The target is an ATP synthase F1 complex delta/epsilon subunit N-terminal domain-containing protein from unclassified Candidatus Omnitrophota.

Target sequence: MFKVTLLTPKEQLYIGLALKVILPTQEGEITILDFHQPILSRLAQGVISVDDRWLFKIKDGIAQMSGLELLGMVET

Starting antibody Fv, numbered sequentially along each chain: VH: DVQLKQSGPGLVQPSQSLSITCTVSGFSLTDYSVHWVRQSPGKGLEWLGVIWLDGETDYNAAFISRLTISKDNSKSQVFFKMNSLQANDTGIYYCGRAISAGRIDYWGQGTSVTVSS VL: DIQMTQTTSSLSASLGDRVTISCRASQDIDDFLNWYQQKPDGTVKLLIYYTSNLHSGVPSRFSGSGSGTDYSLTISNLEQEDIATYFCQQGLKLPATFGGGTKLEIK

Modelled complex:
């Protein structure tokens, strides 16, 4: 499990633990699991999925994975 | 390769229970949710429920009183049990793997279930 | 619950035709619309997800479009293997709900 924080300028979309996050990027969907290598990715328009259960439609954003924490700064 | 293989009885007497095992390969049940859908002549495709990555479940309200979904991650098996079957429960029952955007990207072969009168 | 409607229950077309199958939602589903193909033997496959994205391995003659409550699946250059029933499904809210299906036959 790793910590996930998804924010917009106005609100918190998700704060909690997760087993899997799927992020939309220009090159396609990427999957984040435990101990994923550090990344900083520009997000494309699409859907962020947390554990296949919580879905967030976004227009743009940035995601950073470091250690066991994923931070997403997105625009909906 | 991703596969979902279903086993279980095809003929069930009224008021008895239906049990189906969905055995998965090519992915881990800790990484993907598994959904159950049935197809019947009267109601077409109906979503029945889901077991999430962490083992929590959600059920269609019409079935919540008689449906139980569970899994064994180490055996790569998902278990479906529905009690008190009646004639209108006759149909084809599918398990399926879901991913982002609520889509079921791989389906089991289906289990044809007939509730005899 | 969100209801999904496919008003055309069956459709006949010739090889090489362009076919469009429609799907309507009872409320805005914000592009959370998937398309499935069910072959006569009962095999079900995902074709299109999130309105217009082609699932891996699906031929490019399949395409999806729509927004809000109105969605469609288009099959260009119809082939014999496209004989199947096509279902739309909304993935916005549980319970997931499906259209009644459109059976496609080659005449």
């Amino acid at each position: 499990m790793f910590k996930v924080t998804l924010l917009t300028p106005k609100e918190q979309l998700y704060i909690g633990l997760a087993l899997k996050v799927i992020l939309p990027t220009q090159e396609g969907e990427i999957t984040i699991l435990d101990f994923h290598q550090p990344i900083l990715s520009r997000l494309a328009q699409g859907v962020i999925s947390v554990d296949d259960r919580w879905l967030f439609k976004i227009k743009d954003g940035i995601a950073q994975m470091s250690g066991l924490e994923l931070l997403g700064m997105v625009e909906t | 390769d991703v596969q979902l293989k279903q086993s279980g009885p095809g003929l069930v007497q009224p008021s008895q229970s239906l049990s189906i095992t969905c055995t998965v390969s090519g992915f881990s049940l800790t990484d993907y949710s598994v959904h159950w859908v049935r197809q019947s002549p009267g109601k077409g495709l109906e979503w029945l429920g889901v077991i999430w990555l962490d083992g929590e479940t959600d059920y269609n309200a019409a079935f919540i009183s008689r449906l139980t979904i569970s899994k064994d991650n180490s055996k790569s098996q998902v278990f479906f049990k529905m009690n008190s079957l009646q004639a209108n429960d006759t149909g084809i029952y599918y398990c399926g793997r879901a991913i982002s955007a609520g889509r079921i990207d791989y389906w089991g072969q289906g289990t044809s279930v007939t509730v005899s009168s | 619950d969100i209801q999904m409607t496919q008003t055309t229950s069956s459709l006949s077309a010739s090889l090489g035709d362009r076919v469009t199958i429609s799907c309507r939602a009872s409320q805005d589903i914000d592009d959370f619309l998937n398309w499935y193909q069910q072959k006569p033997d009962g095999t079900v496959k995902l074709l299109i997800y999130y309105t217009s994205n082609l699932h891996s391995g699906v031929p490019s003659r399949f395409s999806g479009s729509g927004s809000g409550t109105d969605y469609s699946l288009t099959i260009s250059n119809l082939e014999q293997e496209d004989i199947a029933t096509y279902f739309c499904q909304q993935g916005l809210k549980l319970p997931a709900t499906f259209g009644g299906g459109t059976k496609l036959e080659i005449k």

All structures and outcomes here are computed, and none has been checked by experiment.

## Design 1

The edits VH Y32N and I99E are predicted to stabilize the complex relative to the starting antibody. At VH 32, in CDR-H1, tyrosine and asparagine alike only graze target K20 and D52. In CDR-H3, I99 makes little contact, whereas E99 forms a salt bridge with target K20. That bridge plausibly outweighs the repulsion from nearby target D52, although the two edits are not tested apart. Both are kept, and this design becomes the parent sequence, on which further edits are made.

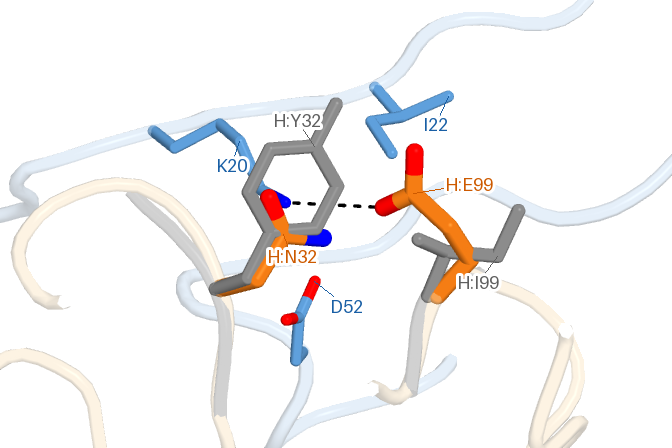
VH I99E and Y32N near target K20, I22 and D52, with old side chains in gray, new ones in orange and target residues in blue. In every panel, a dashed line is a polar contact in that particular model; the text goes by what most predictions agree on, which may be fewer bonds.

## Design 2

Combining VH L53R with G102L is predicted to destabilize the complex severely. In the parent sequence, L53 of CDR-H2 rests against target L19, D51 and D52, while G102 of CDR-H3 hardly reaches target L55. The variant has no reliable bound structure to inspect. Arginine might seem suited to two aspartates, but it may fit this spot less well than a compact leucine. Neither edit is kept.

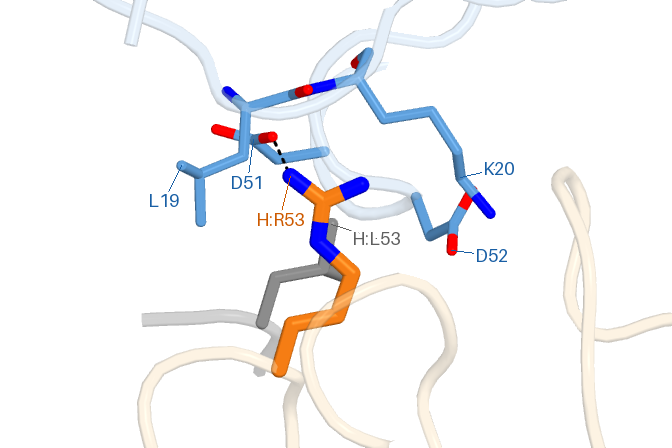
VH L53R beside target L19, K20, D51 and D52.

## Design 3

VH E56N and VL Y49R together are predicted to destabilize the complex. The VL framework arginine gains a salt bridge to target E29, which the tyrosine only skims, but the CDR-H2 asparagine gives up one to target R53. CDR-H3 contacts also shift: VH A101 settles on target L55, while VH E99 loses target K20 and VH S100 leaves target I22. The new charge pair apparently cannot repay these losses, and the parent sequence stands.

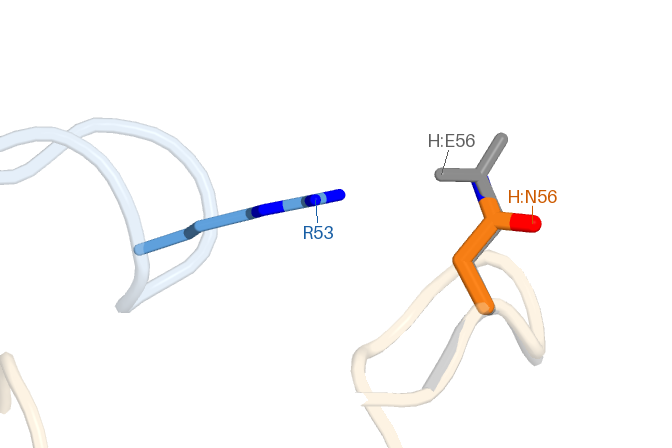
VH E56N next to target R53.

## Design 4

With VH S100D and G102R, the predicted stability of the complex is essentially unchanged. D100 abandons the serine's contact with target I22 and lies near the like-charged target E29. R102 reaches much farther than glycine, lying against target L55 and hydrogen bonding to the backbone of target R53. A loss and a gain within CDR-H3 may be cancelling. The edits are not carried forward.

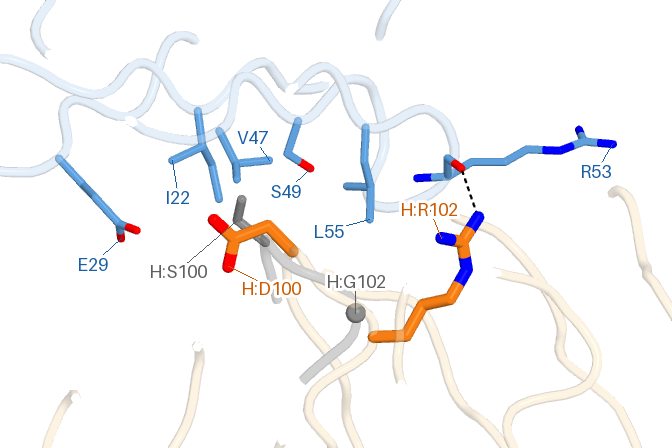
VH S100D and G102R among target I22, E29, V47, S49, R53 and L55.

## Design 5

Two CDR-H2 edits, VH D54L and D58F, are predicted to destabilize the complex. L54 adds nonpolar contact with target M1 and L19, where the aspartate only brushes L19. F58, however, finds no lasting partner, and the salt bridge from D58 to target R53 disappears. The charge pair may be worth more than the added packing. Both edits are dropped.

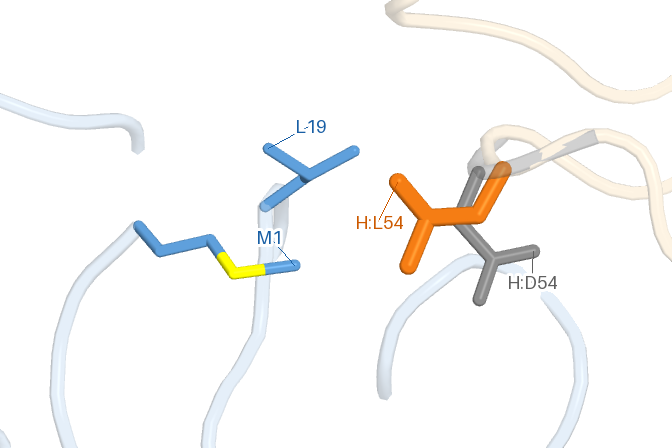
VH D54L with target M1 and L19.

## Design 6

The pair VH L53S and A101Y is predicted to destabilize the complex greatly and is discarded. No binding mode emerges with confidence. Serine is probably too small to cover target L19, D51 and D52 as leucine does. Tyrosine meanwhile adds a large ring to CDR-H3, where alanine lightly touches target V47 and L55. This design alone cannot separate the two effects.

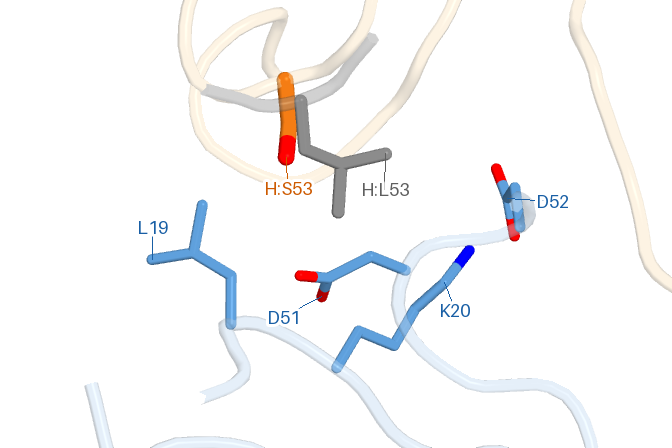
VH L53S, laid onto the parent's pose, with target L19, K20, D51 and D52.

## Design 7

VH W52K with A101I is predicted to destabilize the complex sharply, so the parent sequence stays. The broad ring of W52 in CDR-H2 normally lies against target D52 and R53. Lysine lacks that flat surface and could be repelled by the arginine, while the branched I101 may crowd CDR-H3. The variant's placement is too uncertain to confirm either idea.

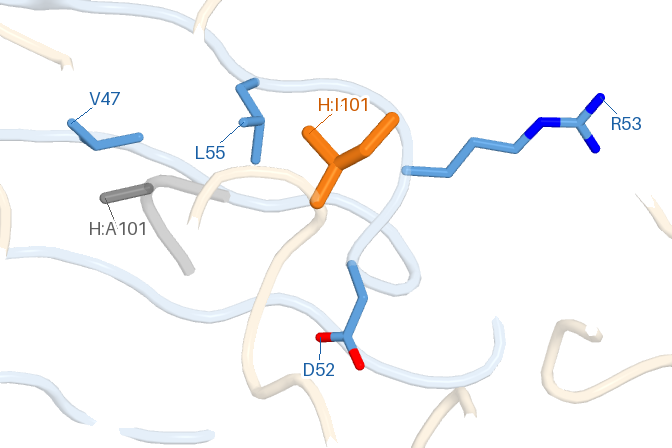
VH A101I, laid onto the parent's pose, near target V47, D52, R53 and L55.

## Design 8

Introducing VH D31G and L53F is predicted to destabilize the complex strongly, and neither is retained. Again there is no dependable pose. D31 in CDR-H1 hydrogen bonds to target K20 through its backbone, which glycine could still do, though it may loosen the loop. Phenylalanine preserves the nonpolar character of VH 53, so shape may matter there as well as hydrophobicity.

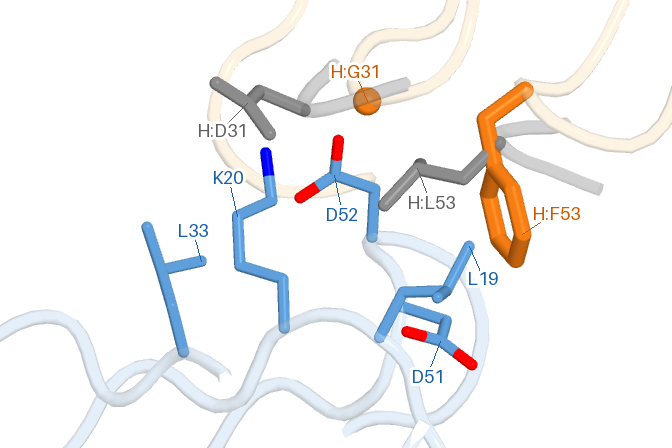
VH L53F and D31G with target L19, K20, L33, D51 and D52.

## Design 9

VL S52D and G91A are predicted to stabilize the complex. Their own contacts do not explain why: VL 52 in CDR-L2 has no persistent target partner before or after, and VL 91 in CDR-L3 stays at the fringe of target L55. Alanine might stiffen its loop, and aspartate might complement positive charge at a distance, but both ideas are conjecture. This design becomes the parent sequence, keeping the edits of Design 1.

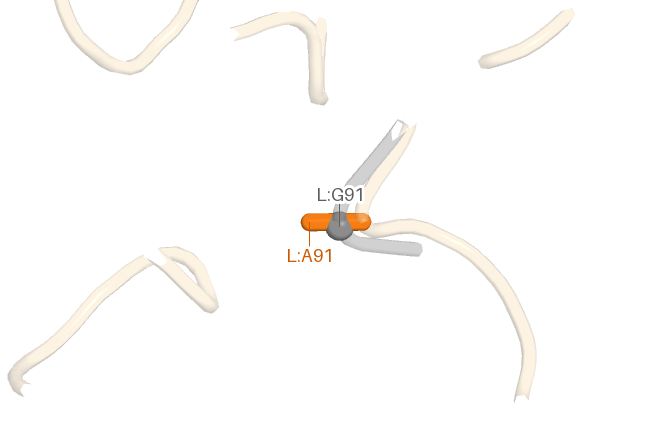
VL G91A, with no target residue close enough to be drawn.

## Design 10

Against the new parent sequence, VH D31S and A101F are predicted to destabilize the complex. S31 preserves the backbone hydrogen bond to target K20, and F101 makes fuller contact with target V47 than alanine does. Yet VL F32 loses target K57, and VL Y50 loses both target G46 and K57. The added ring may gain its contact by displacing the VL aromatics from the same patch. The edits are set aside.

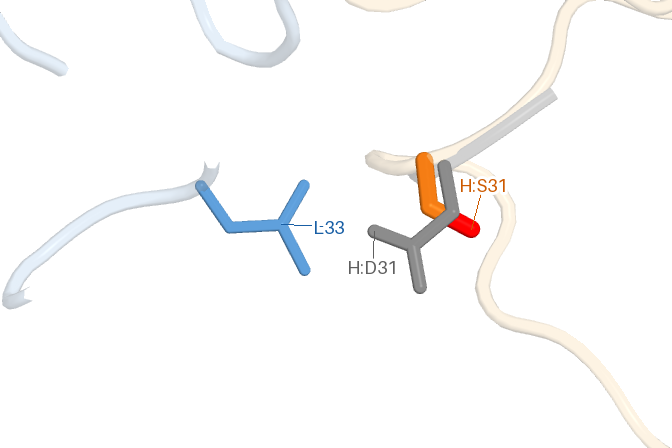
VH D31S near target L33.

## Design 11

Pairing VH D58R with A101Y is predicted to destabilize the complex, and the pair is not kept. R58 forfeits the salt bridge to target R53, although VH E56 forms one instead. Y101 covers target G46 and V47 and hydrogen bonds to the V47 backbone, and VH S100 gains a hydrogen bond to target E29. In exchange, VH W52 loses target D52, VL F32 loses target K57 and VL Y50 loses target G46. A ring at VH 101 again seems to compete with existing packing. Because a pose survives here, A101Y alone is unlikely to explain Design 6.

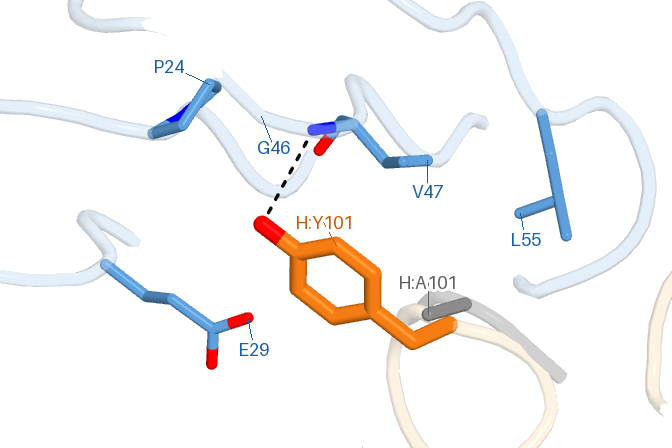
VH A101Y among target P24, E29, G46, V47 and L55.

## Design 12

The edits VH S33L and VL Y50F are predicted to destabilize the complex by a wide margin. S33 in CDR-H1 holds target D52 through hydrogen bonds that include a backbone one, whereas L33 merely leans on it. VH W52 and L53 also lose target D52, and L53 loses target K20. In CDR-L2, F50 keeps target V47 and K57 but lets go of G46. The broader disruption surrounds VH 33, suggesting that a small polar residue lets its neighbors close around the target aspartate. The parent sequence remains.

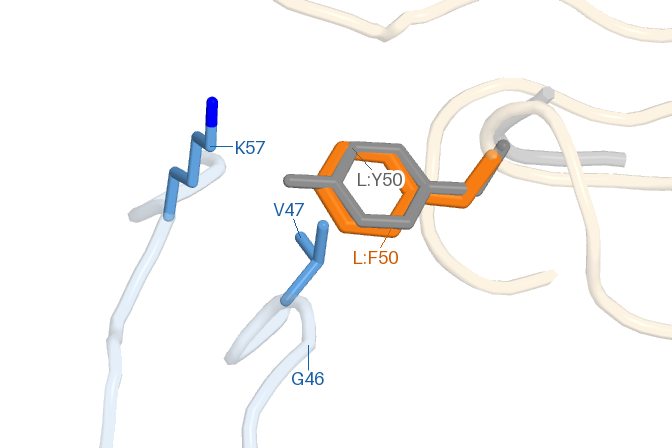
VL Y50F beside target G46, V47 and K57.

## Design 13

VH L53T and E56R are predicted to destabilize the complex heavily and are rejected. The variant cannot be placed reliably. Threonine is shorter and more polar than L53, which in this parent sequence touches target K20 as well as L19, D51 and D52. E56 now only grazes target R53, but an arginine there would bring like charges together.

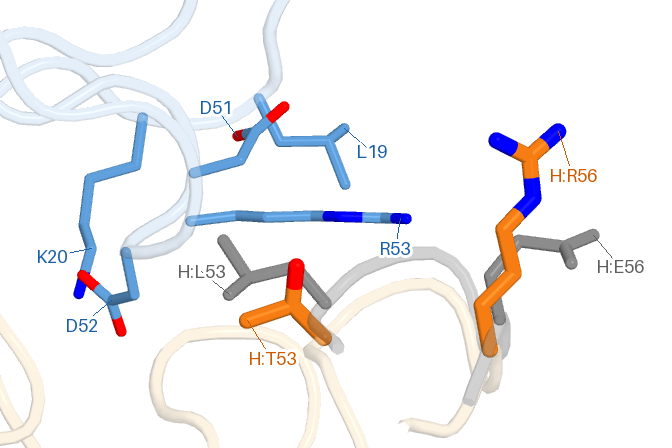
VH L53T and E56R with target L19, K20, D51, D52 and R53.

## Design 14

When VH W52Y accompanies S100D, the edits are predicted to destabilize the complex. The smaller ring of Y52 retains target R53 but no longer covers D52, and D100 trades target I22 for L55. VH A101 gains a backbone-to-backbone hydrogen bond with target D52, while VL Y50 loses target G46 and K57. Tyrosine may be an incomplete substitute for tryptophan, though S100D could share the cost. Neither edit goes forward.

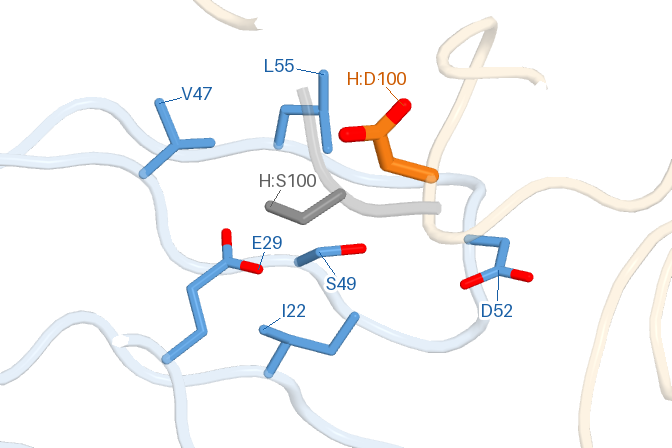
VH S100D among target I22, E29, V47, S49, D52 and L55.

## Design 15

A large loss follows VH L53Y and D58E, which are predicted to destabilize the complex and leave no credible pose. Glutamate keeps the negative charge that pairs with target R53, although its extra length could spoil the geometry. Tyrosine is the more drastic replacement and, like phenylalanine, may not fit the leucine's place against target L19. The parent sequence is retained.

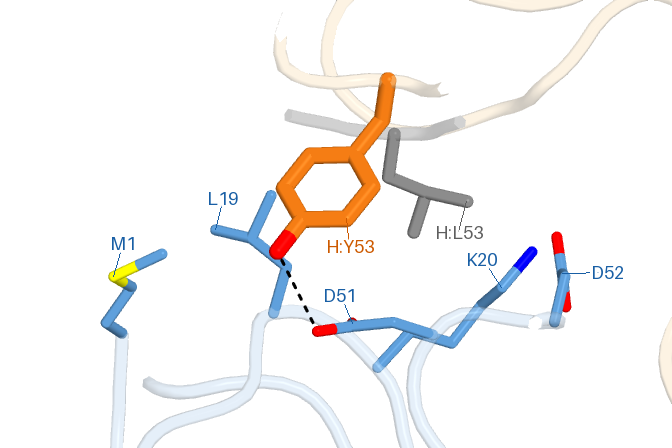
VH L53Y with target M1, L19, K20, D51 and D52.

## Design 16

VH D31S and D58R, now combined, are predicted to destabilize the complex and are dropped. S31 again keeps the backbone hydrogen bond to target K20. R58 again makes no stable contact, with VH E56 taking over the salt bridge to target R53. That substitute seems insufficient, although losing the charge at VH 31 may also contribute.

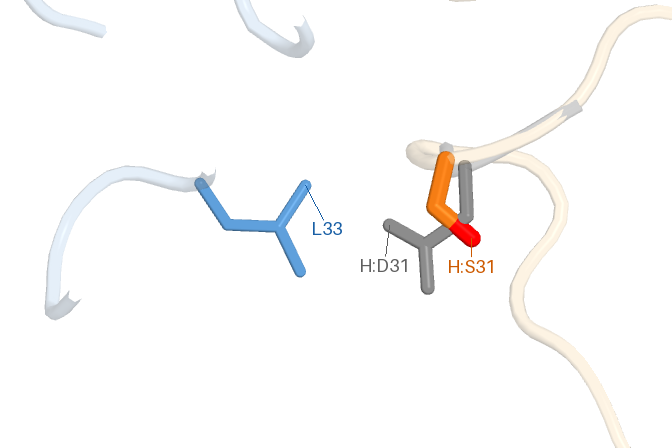
VH D31S in the vicinity of target L33.

## Design 17

Together, VH L53K and E99L are predicted to destabilize the complex drastically. The bound arrangement is unresolved, but both edits bear on target K20: leucine at VH 99 cannot form the salt bridge, and lysine at VH 53 puts a positive charge where a nonpolar side chain lay against it. Both are discarded.

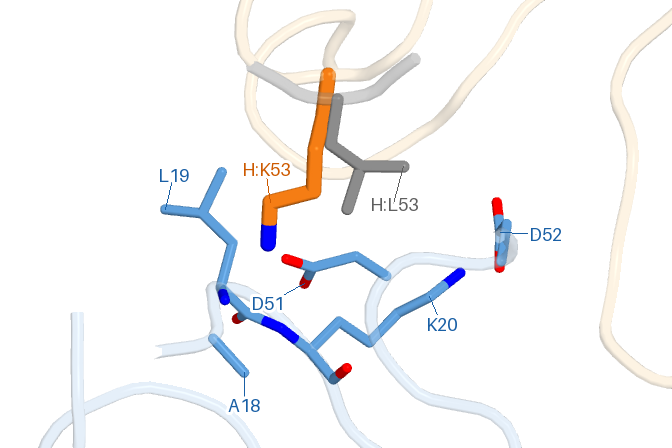
VH L53K, laid onto the parent's pose, with target A18, L19, K20, D51 and D52.

## Design 18

The combination of VH D54K and R103N is predicted to destabilize the complex profoundly and is not kept. No trustworthy pose is found. D54 has only slight contact with target L19, whereas R103 in CDR-H3 forms a salt bridge with target E29 that neutral asparagine cannot replace. That loss is a plausible cause, but the charge reversal in CDR-H2 may matter too.

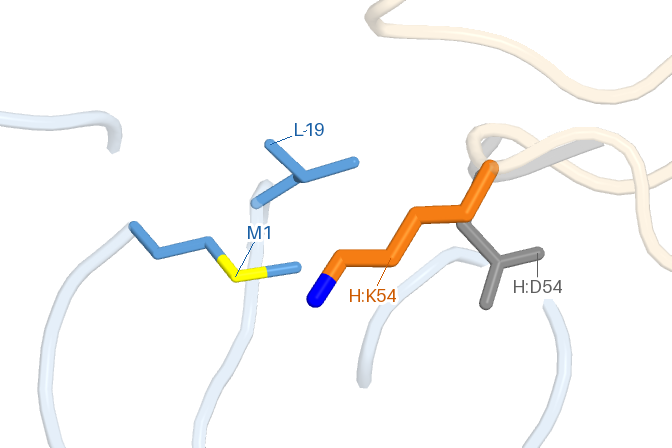
VH D54K, laid onto the parent's pose, near target M1 and L19.

## The resulting antibody

Design 9 is the best overall, carrying VH Y32N and I99E with VL S52D and G91A. Its complex is predicted to be much more stable than the starting one, and its interface is modelled with moderate confidence.

Final sequence: VH: DVQLKQSGPGLVQPSQSLSITCTVSGFSLTDNSVHWVRQSPGKGLEWLGVIWLDGETDYNAAFISRLTISKDNSKSQVFFKMNSLQANDTGIYYCGRAESAGRIDYWGQGTSVTVSS VL: DIQMTQTTSSLSASLGDRVTISCRASQDIDDFLNWYQQKPDGTVKLLIYYTDNLHSGVPSRFSGSGSGTDYSLTISNLEQEDIATYFCQQALKLPATFGGGTKLEIK

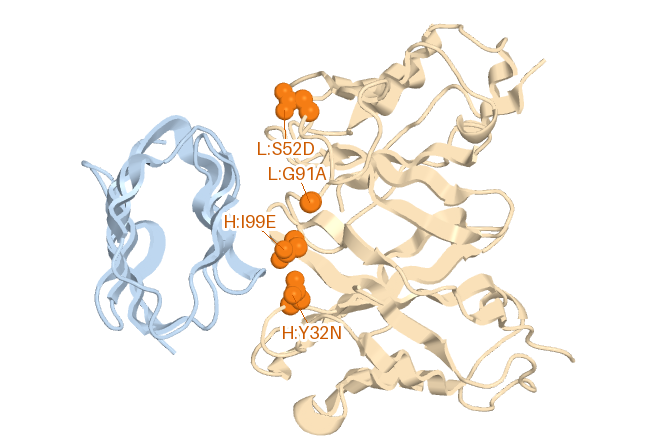
The whole final complex, with the target in pale blue, the binder in pale orange and side chains that differ from the start as orange spheres.

## What the target asks of a binder

The predictions favor a close fit around the target's D51–D52 loop: a small hydrogen-bonding serine at VH 33, a broad tryptophan at VH 52 and leucine at VH 53. Every design replacing that leucine, whether with a small polar, aromatic or basic residue, loses its reliable pose. Edits always come in pairs, however, so preferences at single positions remain inferences.

Around this center, the favored charges complement the target's: VH E99 for target K20, VH D58 for target R53, VH R103 for target E29, and VL D30 and D31 for target K57. The backbone of VH D31 adds a hydrogen bond to target K20, and VH S100 rests on target I22. The aromatic VL F32 and Y50 cover the target patch of G46, V47, L55 and K57, with a small residue preferred beside them at VH 101.

The predictions argue against bulk at VH 33 or 101, against removing established salt bridges, and against buying a new contact at the expense of packing the binder already has.